# Nanobody replacements against Thermovibrio glutaredoxin 2

The binder, a nanobody, covers a patch of Thermovibrio glutaredoxin 2 that combines a hydrophobic loop, a strand bearing glutamate and arginine side chains, and parts of neighbouring helices. All structures and binding changes here are computed from modelled interfaces, and none is measured.

Target sequence: MRLLFFSSARCSVCEPLKEKVKAAAEEFGVEFKELPLEQFPQEAAQRLIFSAPTVVAEEEGRELRRWSGVFSVESVREFLRRYKS

Starting binder: QVQLVESGGGLVQAGGSLRLSCVVSGSSFDFEFVGWYRQAPGKQRELVAAINYNGDIIYVDSVKGRFTISKDNAKKTVYLQMNSLKPEDTADYFCNLRPRSLYPSDVWGQGTQVTVSS

A model of the two together, with the target as the first chain:
């Protein structure tokens, strides 16, 4: 399982949110990858990323869950806790 | 419970137009997103276009400017208007719906064939 963080240069909250989500991924031993929309438009389109910020949890190319718009890092931690237990 | 029925496919000459419909039943039309995908023989299924509950839209580059996705909430239907069709648009076209849910549970239609002759 890995977390994909889709970000944008126009997203003022993306940098601090990215650092918190990355820390959550590291806490549970989960791979973290940032994908700026401006640099990865094809990857974003293929995963139906309509906006930043969006976090996608995936395994073997299959989406397990996503968080988009306004969400808490604790909801990401709760998901990781459940899947790693 | 949610079911998707595609229609509107057929045989058309290059440069022509078709309008695909995806009728959603078994729900209140409360979805996270609906997308159109296509699969040509011997190829992987690929995204064509998608629309979310807010009306935000994604197109892949190969169809941008030629295809238009839209929805009609009253008819619980998502449309794909395909203009300036090319032989390379020949494929089975599938509707995919992601329900509003914390966890993905995508629903697929059976598909509708589009054949574009030169």
């Amino acid at each position: 399982m890995r977390l994909l963080f889709f970000s944008s240069a126009r997203c003022s909250v993306c940098e601090p949110l990215k650092e918190k989500v990355k820390a959550a991924a590291e806490e549970f031993g989960v791979e973290f990858k940032e994908l700026p929309l401006e640099q990865f438009p094809q990857e974003a389109a293929q995963r139906l990323i309509f906006s930043a910020p969006t976090v996608v949890a995936e395994e073997e190319g299959r989406e397990l869950r996503r968080w988009s718009g306004v969400f808490s890092v604790e909801s990401v931690r709760e998901f990781l806790r459940r899947y790693k237990s | 419970q949610v079911q998707l029925v595609e229609s509107g496919g057929g045989l058309v000459q290059a440069g022509g137009s078709l309008r695909l419909s995806c009728v959603v039943s078994g729900s209140s039309f409360d979805f996270e997103f609906v997308g159109w995908y296509r699969q040509a023989p011997g190829k992987q299924r690929e995204l064509v276009a998608a629309i979310n509950y807010n009306g935000d839209i994604i197109y892949v580059d190969s169809v941008k400017g030629r295809f238009t996705i839209s929805k009609d909430n009253a008819k619980k239907t998502v449309y794909l208007q395909m203009n300036s069709l090319k032989p390379e648009d020949t494929a089975d076209y599938f509707c995919n719906l992601r329900p509003r849910s914390l966890y993905p549970s995508d629903v697929w239609g059976q598909g509708t064939q589009v054949t574009v002759s030169s």

Numbering runs sequentially along each chain, not by an antibody scheme. The target's loop holds L48 and F50, and its strand runs through E63 to R66. Each design is compared with the baseline, the best design up to that point.

## Design 1: A50I

What A50I does to predicted binding is weaken it sharply. The binder's A50, in CDR2, lightly touches target L48 and F50, and with isoleucine the model finds no reliable pose. There may be too little room for a branched side chain.

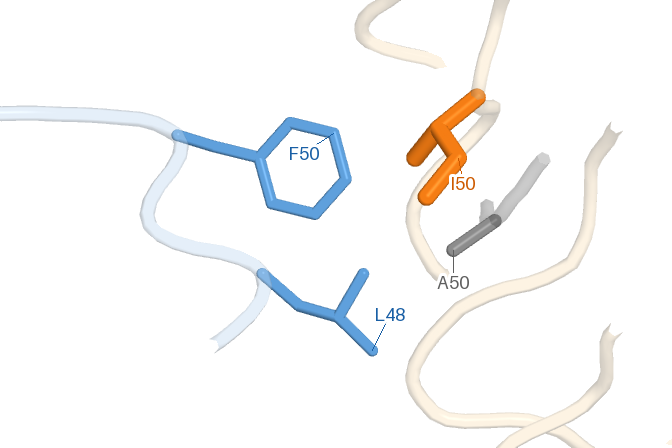
A50I beside target L48 and F50, with the old side chain gray, the new one orange and target residues blue. The close-ups each come from a single predicted structure, whose polar contacts are dashed; only those that persist from model to model count as bonds in the text.

## Design 2: I57T

Introduced into the binder, I57T gives an improved predicted affinity. Both residues at this CDR2 position only graze target F50, so the contacts do not explain the gain. I57T enters the baseline.

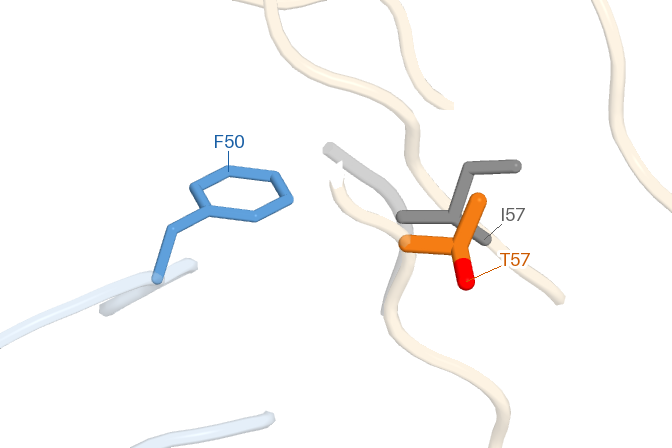
I57T with target F50.

## Design 3: D56E

The predicted affinity flag for D56E reads flat. The longer acid keeps a faint CDR2 contact with target F50 and also brushes S51, while binder A50 slips off target L48. The extra reach appears to add little, and D56 stays.

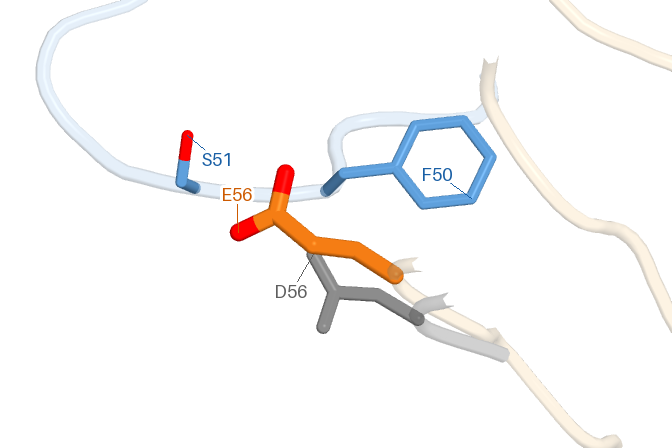
D56E with target F50 and S51.

## Design 4: A50F

If the binder is given A50F, it is predicted to bind the target far worse. Alanine rests against target L48 in the baseline, whereas phenylalanine yields no dependable complex. As with isoleucine, crowding is a plausible cause.

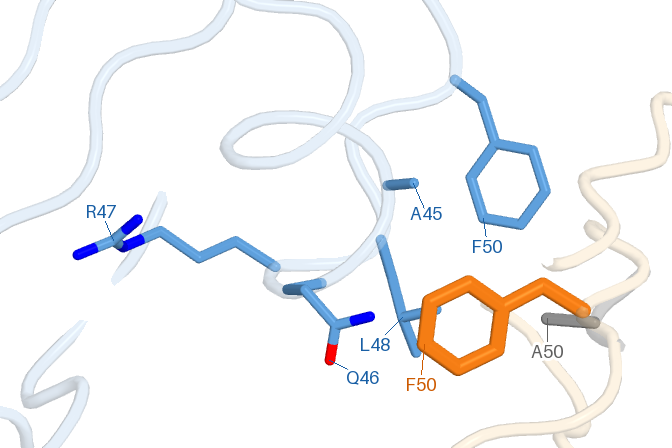
A50F overlaid on the baseline pose, with target A45, Q46, R47, L48 and F50.

## Design 5: I51G

I51G weakens predicted binding. This CDR2 position hardly meets target F50 before or after. Binder L47 picks up target A45, but binder A50 and P104 lose target L48 and L64, respectively. Isoleucine may support the binder's own fold in a way glycine cannot.

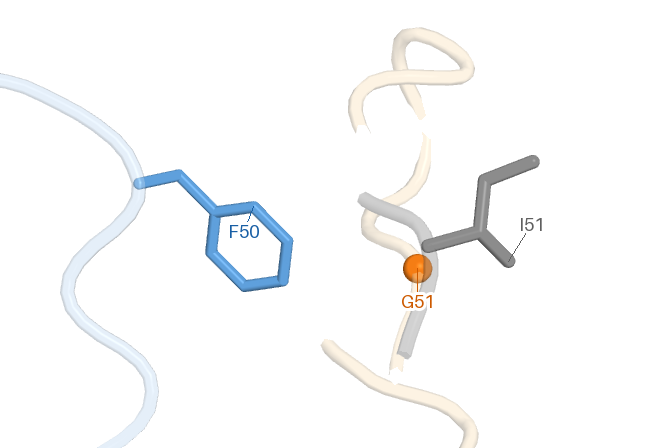
I51G with target F50.

## Design 6: L102T

With L102T in CDR3, the computed affinity is essentially conserved. Threonine lies against target R65 as leucine does, suggesting that this contact does not need a large hydrophobic group. The baseline keeps leucine.

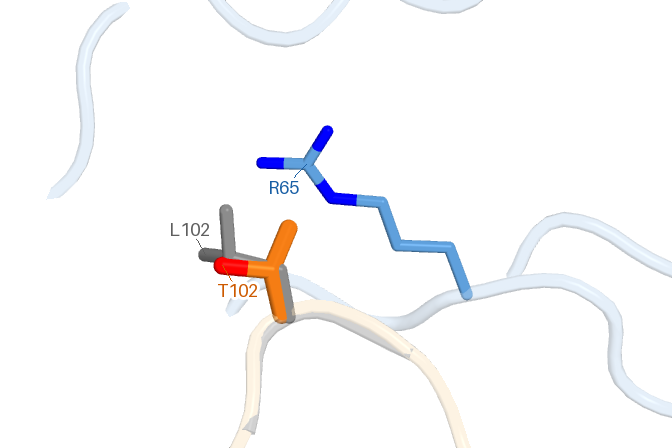
L102T with target R65.

## Design 7: R98L

For R98L, the predicted affinity flag is far down. The binder's R98, in CDR3, forms a salt bridge with target E63, despite sitting near the like charge of R66. Leucine cannot make that bridge, and no convincing pose emerges. The attraction seems to outweigh the repulsion.

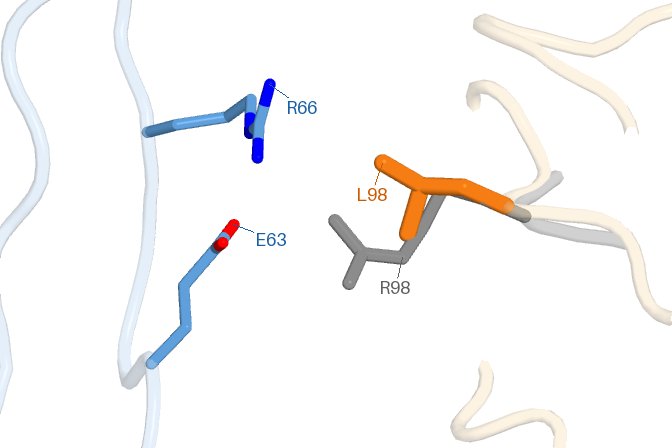
R98L overlaid on the baseline pose, with target E63 and R66.

## Design 8: L102P

Given L102P, the binder is expected to bind better. Proline keeps the contact with target R65 and adds a backbone-to-backbone hydrogen bond with R66. Binder R98 now leans on R66 and binder Y103 hydrogen-bonds to R65, although binder A50 loses target L48. The rigid ring may hold CDR3 in a shape that suits the strand. L102P is carried forward.

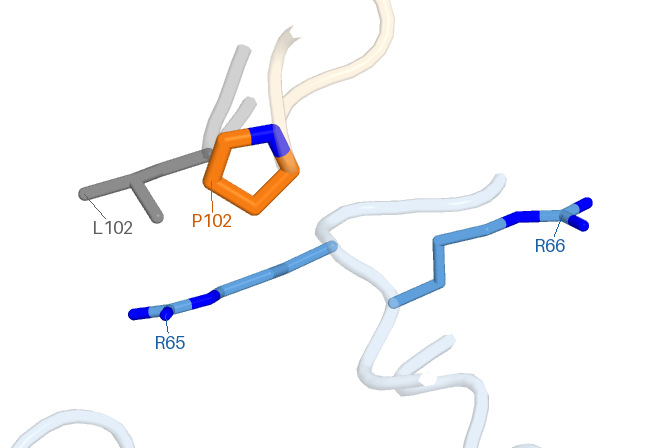
L102P with target R65 and R66.

## Design 9: I51L

What I51L does to modelled binding is weaken it. Contact with target F50 stays marginal, and binder F33 replaces R98 in packing against target R66. Since glycine also falls short, isoleucine's particular shape may help position CDR2.

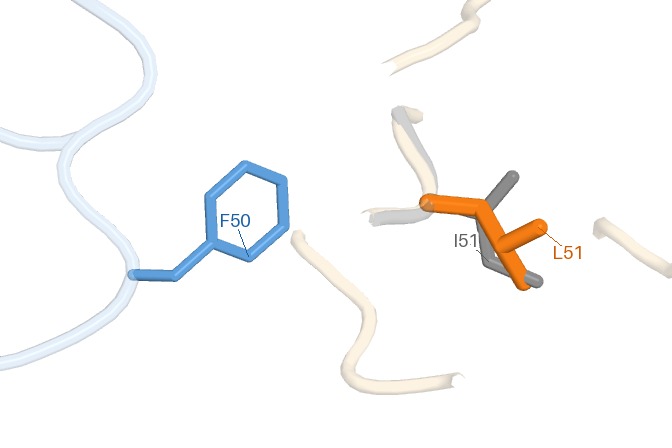
I51L with target F50.

## Design 10: F33L and P102V

Together, F33L and P102V leave the predicted affinity severely compromised. In CDR1, phenylalanine spans target L48 and F50, while leucine reaches only L48. Valine loses proline's hold on target R65 and R66, and the neighbouring CDR3 contacts loosen, including the hydrogen bond from binder Y103. Either replacement could be responsible.

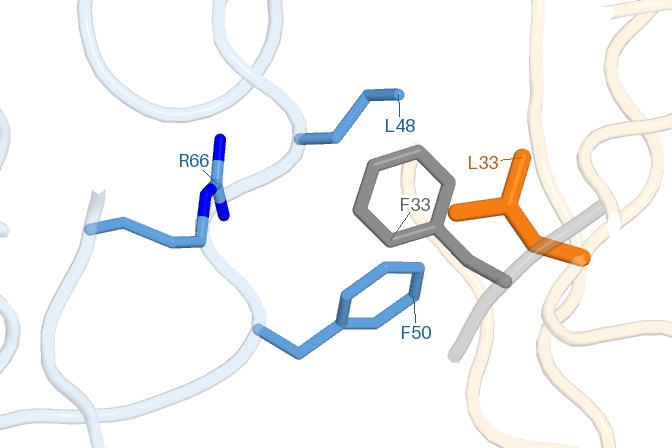
F33L with target L48, F50 and R66.

## Design 11: A50R and D56F

The predicted affinity flag drops steeply for A50R with D56F. Both original residues skim the target's loop, and the new design has no trustworthy pose. A bulky arginine fits the crowding suspected at binder position 50, but the part played by D56F is unresolved.

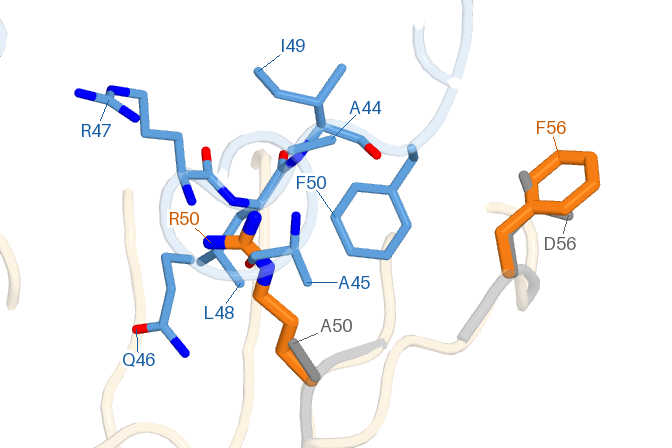
A50R and D56F overlaid on the baseline pose, with target A44 through F50.

## Design 12: T57L and Y103L

If the binder receives T57L and Y103L, it is predicted to bind worse. Binder position 57 still just brushes target F50. In CDR3, L103 lies against target R65 but cannot offer tyrosine's side-chain hydrogen bond, and binder R98 and P104 lose packing on target R66 and E63, respectively. The missing bond may matter, though T57L could contribute too.

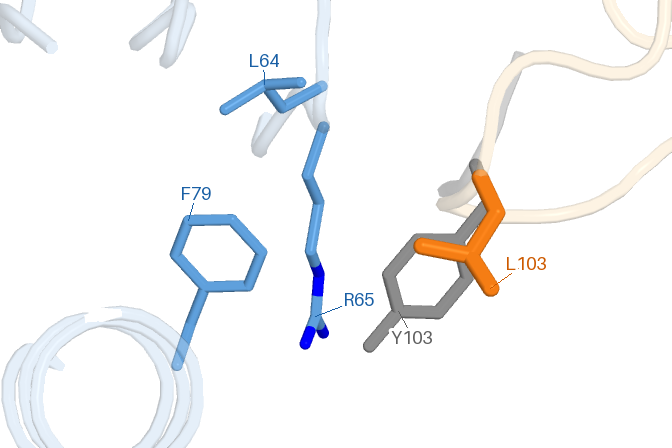
Y103L with target L64, R65 and F79.

## Design 13: F33I and R98W

F33I with R98W greatly weakens predicted binding. Isoleucine retains contact with target L48 and F50, but tryptophan gives up the E63 salt bridge and finds no lasting partner. Binder positions 102 to 104 also lose contacts with the strand. This echoes R98L, although the two replacements cannot be separated here.

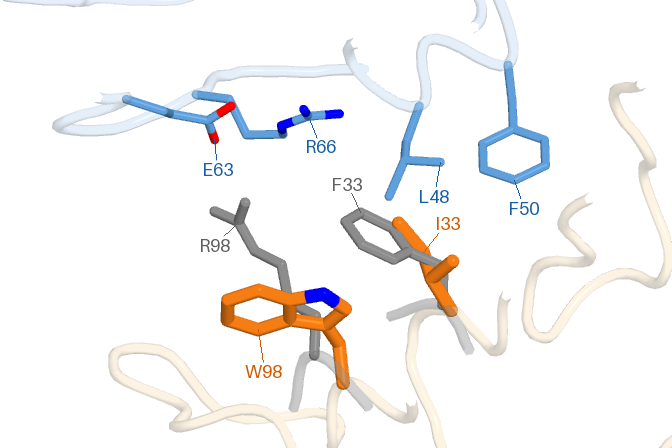
F33I and R98W with target L48, F50, E63 and R66.

## Design 14: E32M and P99E

Introduced together, E32M and P99E give an improved computed affinity. In CDR1, methionine grazes target R66, where glutamate has no persistent contact. Position 99, in CDR3, has none before or after. Binder F33 takes over from R98 in packing against R66, and binder A50 regains target L48. The benefit may come indirectly from loop positioning, and neither replacement can be credited alone. Both join the baseline.

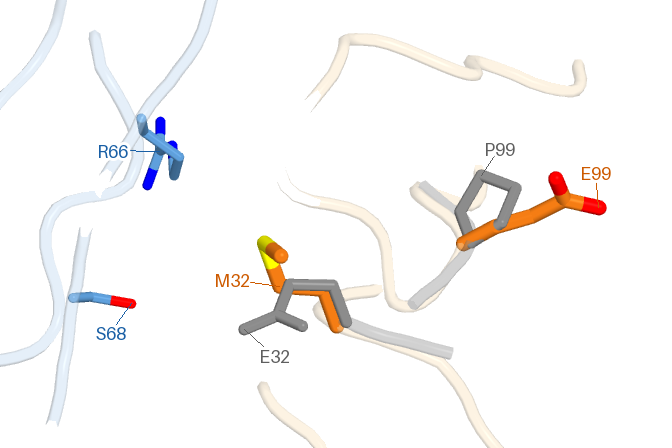
E32M and P99E with target R66 and S68.

## Design 15: N52G and Y103R

With N52G and Y103R, the predicted affinity flag is well down. Glycine keeps only a trace of asparagine's CDR2 contact with target F50. Arginine loses tyrosine's hydrogen bond to target R65 and its packing on R65 and F79, perhaps through charge repulsion. Binder F33 also leaves target R66. The loss could stem from either site.

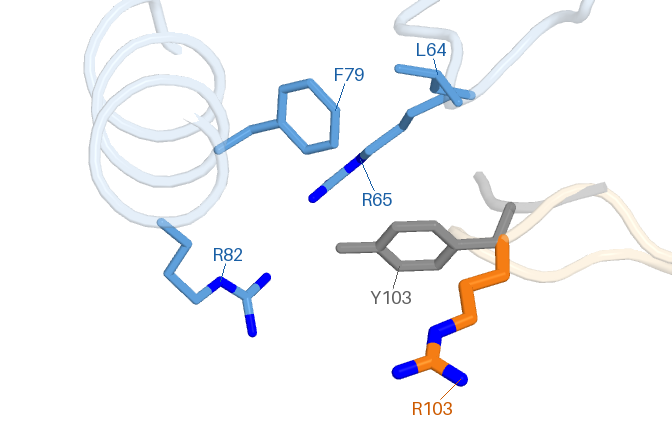
Y103R with target L64, R65, F79 and R82.

## Design 16: I58V

A binder carrying I58V is predicted to bind worse. Isoleucine in CDR2 covers target A45, L48 and F50, while the shorter valine misses L48, as binder A50 now does too. New contacts from binder D61 to target Q42 and from binder R98 to target R66 apparently do not compensate.

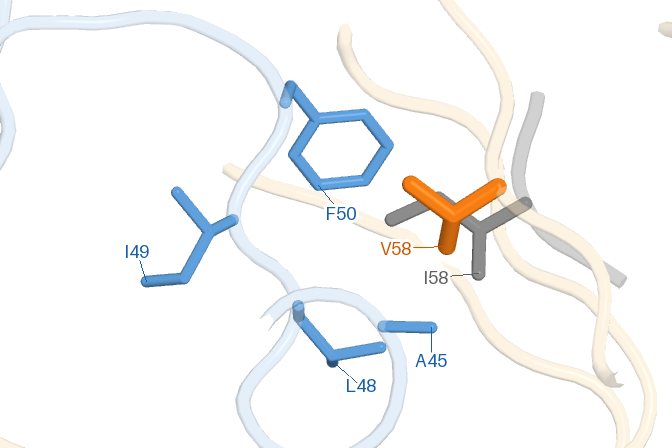
I58V with target A45, L48, I49 and F50.

## Design 17: P102E

What P102E does to predicted binding is weaken it. Glutamate keeps the packing on target R65 and the backbone hydrogen bond with R66, and even adds a salt bridge to R65, while binder F33 loses R66. The backbone bond therefore does not require proline, whose advantage may lie in rigidity.

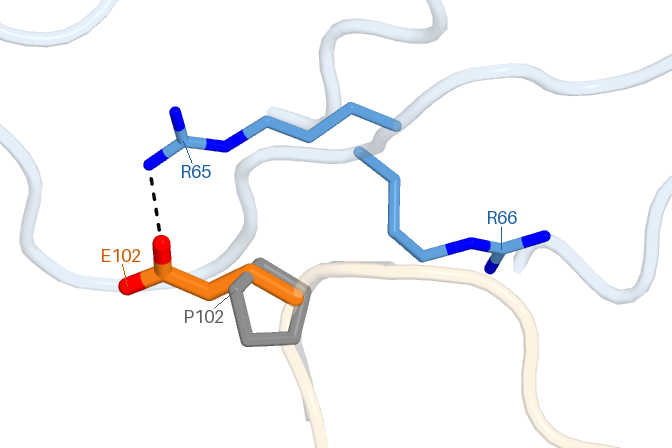
P102E with target R65 and R66.

## What this target wants from a binder

The best design overall is design 14, which carries E32M, I57T, P99E and L102P. It has a confidently modelled interface and is predicted to bind far better than the starting binder.

Final binder: QVQLVESGGGLVQAGGSLRLSCVVSGSSFDFMFVGWYRQAPGKQRELVAAINYNGDTIYVDSVKGRFTISKDNAKKTVYLQMNSLKPEDTADYFCNLRERSPYPSDVWGQGTQVTVSS

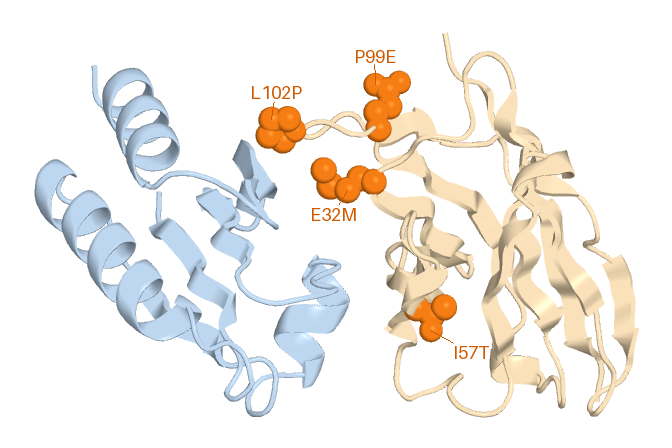
The final complex, with the target pale blue, the binder pale orange and side chains that differ from the start as orange spheres.

At the target's L48 and F50 loop, the predictions favor close hydrophobic packing, with binder I58 reaching both residues and a small alanine at binder position 50. Binder F33 spans the loop and target R66, though it is never replaced alone. Binder L47, N52 and D56 complete the cover, and D61 hydrogen-bonds to target Q42. Just outside the main contacts, isoleucine is preferred at binder position 51 and threonine at 57.

Along the target's strand, the predictions favor a positive charge at binder position 98 to pair with E63, and proline at 102 against R65 and R66. Binder P104 covers target E63 and L64. Binder Y103 supplies both a hydrogen bond to R65 and a ring against F79, although the evidence for it comes from paired replacements. M32 and E99 are supported only as a pair.

The predictions argue against adding bulk at binder position 50, shortening I58 or removing the charge at 98. They also caution against trading P102 for a salt bridge, since an added charge pair need not improve the interface as a whole.